# Tuning a minibinder against a bulb-type lectin domain

A loop phenylalanine stood out at this binding site, an aromatic ring on a surface rich in acidic and small polar side chains. It belonged to the target, a bulb-type lectin domain-containing protein from Burkholderiales, which a 70-residue minibinder approached with two helices. The structures were modelled, so every effect on binding is a prediction, not a measurement.

Target sequence: MSSIVIFSELGEVKIVDEPNYTFGSQDNVQRYTQEENLQPQYTPTSTHGVFLNGAPVVVFGAPGGCSSVHTHSALILNSKLFLAVGDSVVCFSLNDLKLSWASVVDEATCFGIYYESKRMALISHGELDVARLDKNGKILWSSSGADIFSEGFRLEEEYIVVTDFNQRNYRFNYETGVSV

Starting binder: MRMRDWRPEPGMDRMEFAKEFLEEFSEELEELAEEYGLTLAEVRRLASKFAIPQDFEAFEEALRELARSR

Backbone model:
Amino acid sequence: MSSIVIFSELGEVKIVDEPNYTFGSQDNVQRYTQEENLQPQYTPTSTHGVFLNGAPVVVFGAPGGCSSVHTHSALILNSKLFLAVGDSVVCFSLNDLKLSWASVVDEATCFGIYYESKRMALISHGELDVARLDKNGKILWSSSGADIFSEGFRLEEEYIVVTDFNQRNYRFNYETGVSV
Amino acid sequence: MRMRDWRPEPGMDRMEFAKEFLEEFSEELEELAEEYGLTLAEVRRLASKFAIPQDFEAFEEALRELARSR
Repeated sequence: MSSIVIFSELGEVKIVDEPNYTFGSQDNVQRYTQEENLQPQYTPTSTHGVFLNGAPVVVFGAPGGCSSVHTHSALILNSKLFLAVGDSVVCFSLNDLKLSWASVVDEATCFGIYYESKRMALISHGELDVARLDKNGKILWSSSGADIFSEGFRLEEEYIVVTDFNQRNYRFNYETGVSV
Repeated sequence: MRMRDWRPEPGMDRMEFAKEFLEEFSEELEELAEEYGLTLAEVRRLASKFAIPQDFEAFEEALRELARSR
């Protein structure tokens, strides 16, 4: 649960949780080539490191809820890593090892990032919001419910399906985010 | 136990400990909903944003602001 491995056309990508990492410190056990504190005006609650072929290339920090590293924390498309960290999703280019964009997708925590290939839809499952992003990280729509989205999430062919804390079910249209 | 003293179990992911918090403190959150004239769902959403992260000053301010806007 503290790390995942994803294989890409550029090699092995490993995402690790770094709960004790301190930005700007010389005392970190693990060092990274780049530090990206996404909202530096806030103290980060989540820090996740990225290795490419065993090399520690970047560490991200974000506020919001304390996110975990799990199977849905990250995905890779076309040599770009999409990673959920705290309240945010980042897009990091593996080709040039640079941050392409970062977007705040939830008022609390981004639980995961998903891709629906038929529509080429990038979907974030957050604690309070479900959002769709375009390839440049622009939020195309964002939709909330009556409670936190904690009881199930899946991409179905026609709808995004999520269940909240009170077991209420939501079906969001992929193009509009409107509940049906 | 008080919300200020609550700690997640080691290794528990965010979704799991958010659910445990909301279950453990359901009565306290109901009392806050009654106190501020808000729905329980509104209080849970604010708790997810502010109380679970242990920012109780922000949580209290958010409750007051939402109640005032009603």

In the starting model, the binder's first helix paired Arg14 with target Glu127 and Lys19 with target Glu151, while Leu22 and Glu23 lay against that phenylalanine, Phe165. From the second helix, Arg44 reached target Asp147 and Arg45 reached target Glu107.

## Trial 1: R45F

Predicted engagement of the target waned with R45F, in the binder's second helix. Arg45 had formed a salt bridge with target Glu107, rested on target Leu128 and hydrogen-bonded to the backbone of target Gly145. The variant could not be placed reliably, so its contacts were unknown. A phenyl ring offers neither charge nor a hydrogen-bond donor, which probably made it a poor substitute. The starting design remained the current lead.

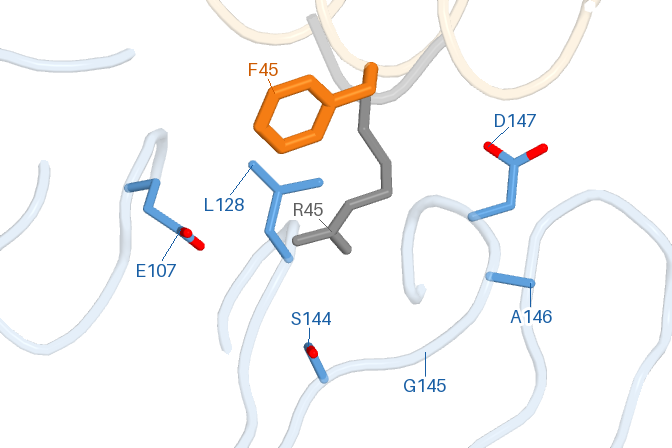
R45F, with the old side chain in gray, the new one in orange and target residues, including Glu107, Leu128 and Gly145, in blue. Throughout, dashed lines are the polar contacts of just the one model drawn; the text follows the consensus of the predictions, so the two can differ.

## Trial 2: F17W

The computed effect of F17W, in the first helix, was essentially neutral. Binder Phe17 had only grazed target Cys66, whereas the larger tryptophan settled against it. Extra aromatic surface on this loop was apparently worth little in itself, and the mutation was not kept.

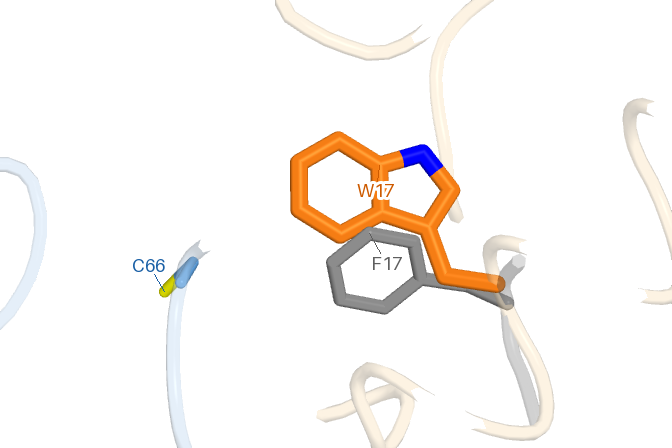
F17W beside target Cys66.

## Trial 3: M15Y

M15Y, also in the first helix, made for a worse predicted binder. Binder Met15 had lain against target Phe111 and Ser150, and the tyrosine kept only the Phe111 contact. Methionine is flexible and nonpolar, and it may have fitted the surface around the target's ring better than a rigid side chain with a polar tip could. Met15 stayed.

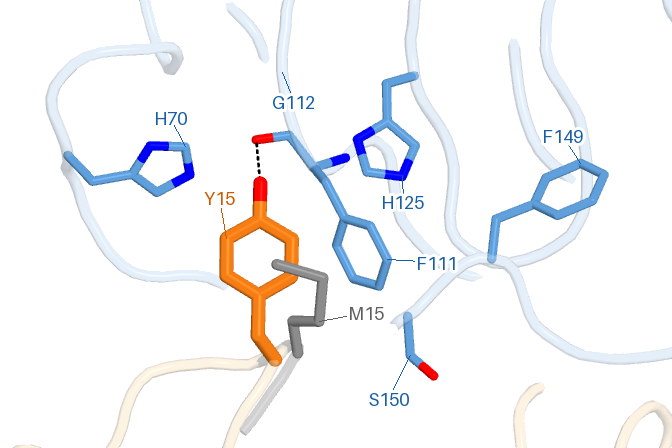
M15Y among target residues including Phe111, His125, Phe149 and Ser150.

## Trial 4: M15E

After M15E, the binder was expected to hold the target more loosely than the current lead did. Glutamate touched target Phe111 and Ser150 just as methionine had, so the contacts alone did not explain the drop. The likely cost was chemical: a carboxylate gives up favorable hydration when pressed against an aromatic ring, and this site was already acidic. The starting design was carried forward.

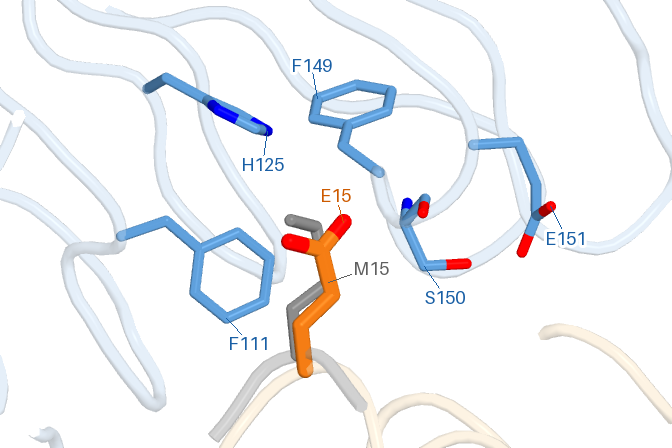
M15E with target Phe111, His125, Phe149, Ser150 and Glu151.

## Trial 5: F17Y

Modelled engagement of the target strengthened with F17Y. Where binder Phe17 had merely brushed target Cys66, tyrosine packed against it and hydrogen-bonded to its backbone. Elsewhere, binder Arg14 lost its hydrogen bond to target Thr109.

Tryptophan had also packed against Cys66, without benefit, so the new hydrogen bond was the likelier source of the gain. A tyrosine hydroxyl is well suited to meeting an exposed peptide group on a loop. The F17Y variant became the current lead.

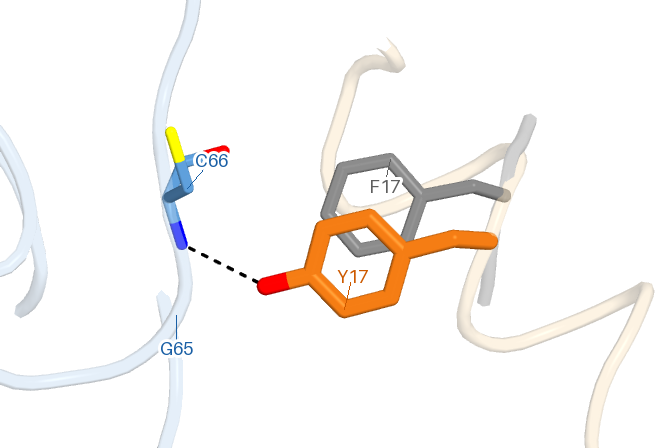
F17Y next to target Gly65 and Cys66.

## Trial 6: D13E

The predicted effect of D13E, in a binder loop, was unfavorable. Asp13 had sat against target Ser68, hydrogen-bonding to both its side chain and its backbone. Glutamate kept the packing and the side-chain bond but lost the bond to the backbone. Since the charge was unchanged, the extra methylene presumably carried the carboxylate out of position. Asp13 was retained.

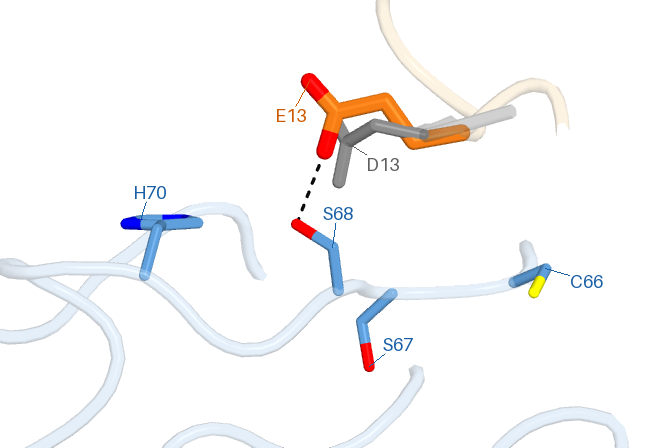
D13E alongside target Cys66, Ser67, Ser68 and His70.

## Trial 7: R44M

R44M, in the second helix, made for a far worse binder in the prediction. Binder Arg44 had stretched across target Asp147 and Phe165 and formed a salt bridge with the aspartate, which methionine scarcely reached. Binder Arg45 gained a salt bridge with target Asp129 but lost the hydrogen bond it made to the target's Leu128 backbone in the current lead. Binder Ser48 also lost its hydrogen bond to target Glu127.

Methionine mimics arginine's nonpolar stem without its charged head, and that head seemed to help seat the whole helix. The mutation was dropped.

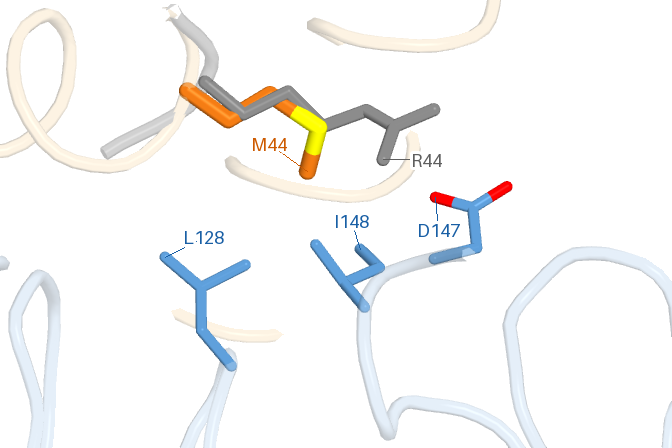
R44M near target Leu128, Asp147 and Ile148, with the old binder superimposed on the new pose.

## Trial 8: R14I

After R14I, in the first helix, the binder was predicted to grip the target far more loosely than the current lead did. Binder Arg14 had packed against target Gly65, Thr109 and Phe111, paired with target Glu127, and shared a main-chain hydrogen bond with target Cys66. No dependable arrangement emerged for the variant. Short, branched and uncharged, isoleucine plausibly lacked both the reach and the chemistry for this spot. Arg14 stayed.

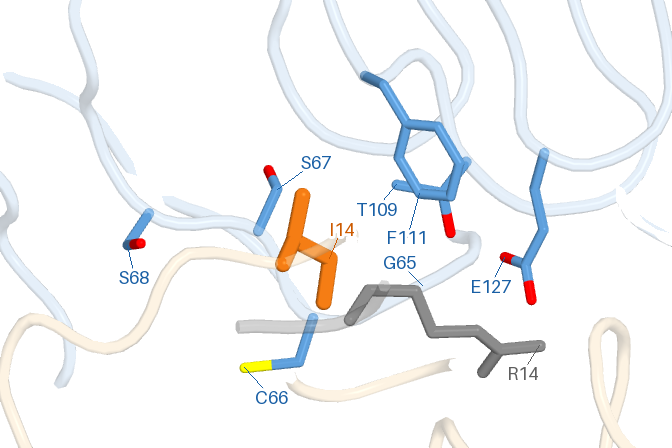
R14I amid target residues including Gly65, Cys66, Thr109, Phe111 and Glu127.

## Trial 9: A41Y

Computed engagement weakened with A41Y, in the second helix. Binder Ala41 had rested on target Asp147 alone. Tyrosine spread over target Gly145, Ala146 and Asp147 and hydrogen-bonded to the Gly145 backbone, so its contacts looked richer despite the result. One reading is that the helix passed close to this loop, and a bulky ring hindered its approach. The current lead was unchanged.

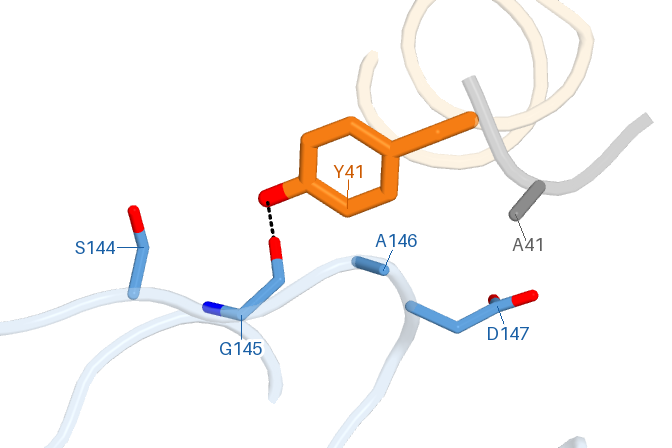
A41Y against target Ser144, Gly145, Ala146 and Asp147.

## Trial 10: K19Y

The modelled effect of K19Y, in the first helix, was strongly unfavorable. Binder Lys19 had lain along target Ser150 and Phe165 and formed a salt bridge with target Glu151. The variant's position on the target was too uncertain to interpret. The mutation removed a charge, but that need not have been the cause, since a broad, stiff ring may simply not have fitted where a slender lysine did. It was set aside.

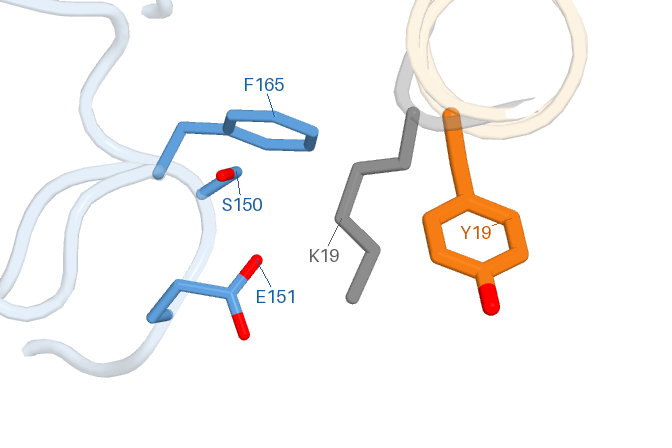
K19Y near target Ser150, Glu151 and Phe165, with the variant superimposed on the earlier design's pose.

## Trial 11: E42W

E42W, in the second helix, gave a poorer predicted binder. Binder Glu42 had only skimmed target Ala146, and tryptophan found no lasting contact with the target. Binder Ala41 gained packing against target Ala146, and binder Arg45 gained a salt bridge with target Asp129. These changes did not account for the decline, and Glu42 was kept.

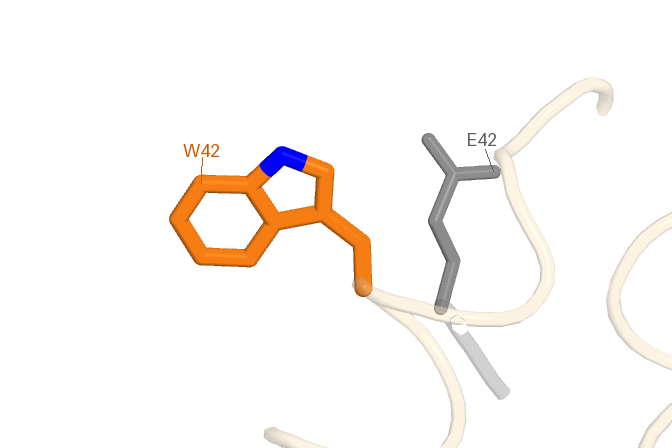
E42W, with no target residue near enough to be shown.

## Trial 12: S48A

After S48A, in the second helix, the binder was expected to hold the target more tightly than the current lead did. Binder Ser48 had hydrogen-bonded to target Glu127, and alanine simply packed against that residue. Binder Arg45 also lost its hydrogen bond to the backbone of target Leu128.

Lost hydrogen bonds offered no obvious reason for a gain. Alanine favors a helix more than serine does, however, and the hydroxyl may have added little to a carboxylate already paired with binder Arg14. F17Y+S48A became the current lead.

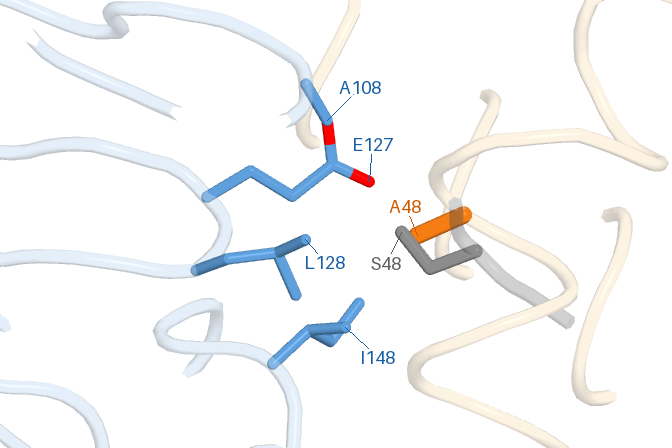
S48A with target Ala108, Glu127, Leu128 and Ile148.

## Trial 13: A41G

Predicted engagement intensified greatly with A41G. The methyl group of binder Ala41 had pressed on target Asp147, whereas glycine made only glancing contact with target Ala146 and Asp147. Binder Arg45 regained its hydrogen bond to the target's Leu128 backbone and stopped packing against target Ala146. On the first helix, Arg14 lost contact with target Phe111, and Met15 with target Ser150.

Glycine usually costs a helix some stability, so the gain suggested a better fit. Removing the methyl may have let the binder reseat against the target loop, which would agree with tyrosine's poor showing here. F17Y+A41G+S48A became the current lead.

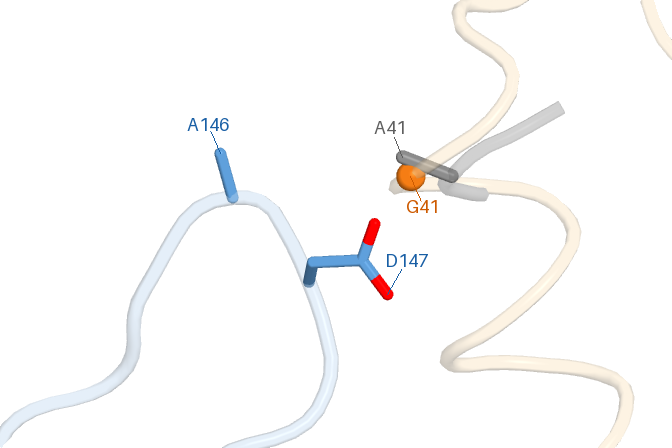
A41G opposite target Ala146 and Asp147.

## Trial 14: K19G

K19G had no appreciable effect on computed binding. Glycine gave up the binder lysine's salt bridge with target Glu151 and its packing against target Ser150, keeping just a faint touch on target Phe165. Those interactions apparently contributed little on balance, as is common for salt bridges that compete with water. In hindsight, tyrosine's penalty here probably came from its shape rather than the missing charge. The current lead kept Lys19.

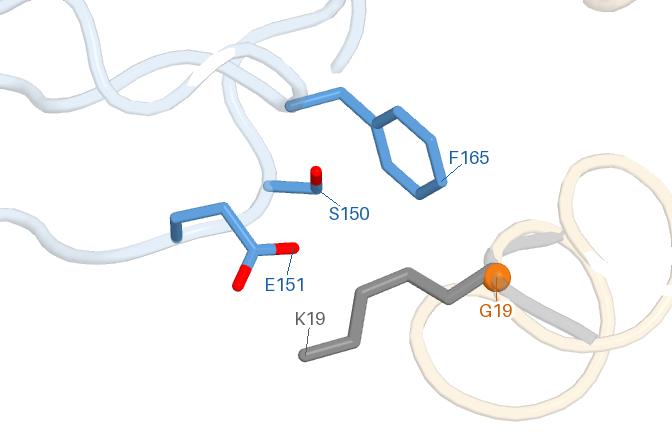
K19G facing target Ser150, Glu151 and Phe165.

## Trial 15: R14N

R14N made for a much weaker predicted binder. The binder's asparagine lay against target Cys66, Ser67 and Phe111, giving up arginine's packing on target Gly65, Thr109 and Glu127, the salt bridge to Glu127 and the main-chain hydrogen bond with Cys66. Next door, binder Asp13 lost its packing on target Ser68 and its bond to that residue's backbone.

A polar replacement had thus fared badly, as a nonpolar one had, which pointed to a need for arginine's length and charge. The mutation was not kept.

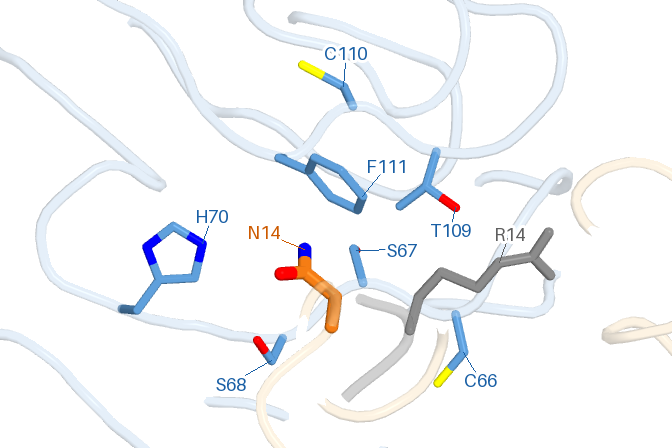
R14N among target residues including Cys66, Ser67, Ser68 and Phe111.

## The final design

The best design overall was F17Y+A41G+S48A. It was predicted to bind far better than the start, and its interface was modelled with confidence.

Final sequence: MRMRDWRPEPGMDRMEYAKEFLEEFSEELEELAEEYGLTLGEVRRLAAKFAIPQDFEAFEEALRELARSR

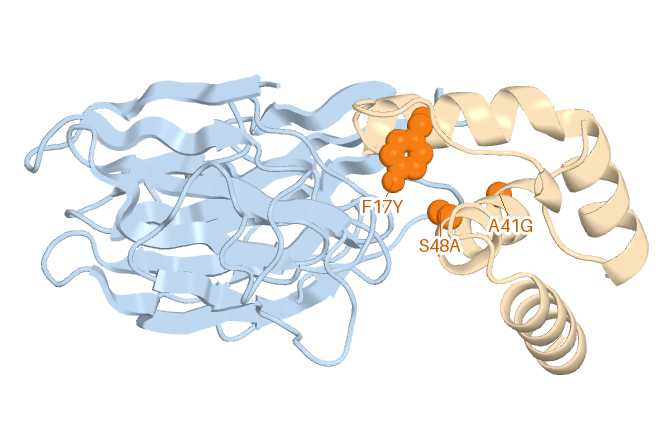
The final complex, with the target in pale blue, the binder in pale orange and the side chains that differ from the start as orange spheres.

## What this target wants from a binder

The predictions favored arginines directed at the target's carboxylates, above all binder Arg14 at target Glu127 and binder Arg44 at target Asp147. Binder Arg45 was also preferred to phenylalanine. Along the target's Cys66 to Ser68 loop, they favored side chains that could hydrogen-bond to the backbone: a short aspartate at binder position 13 and a tyrosine at 17.

Against target Phe111, the binder's flexible, nonpolar Met15 outperformed both replacements. Binder Leu22 and Glu23 also covered target Phe165, although neither was varied. On the second helix, the models preferred small side chains, with glycine at 41 facing target Ala146 and Asp147 and alanine at 48 against target Glu127.

The predictions argued against uncharged replacements for the interface arginines, an acid at binder position 15, and large aromatic rings at binder positions 15, 19, 41, 42 and 45. Added contacts were an unreliable guide: the salt bridge from binder Lys19 appeared dispensable, and position 41 did best with no side chain at all.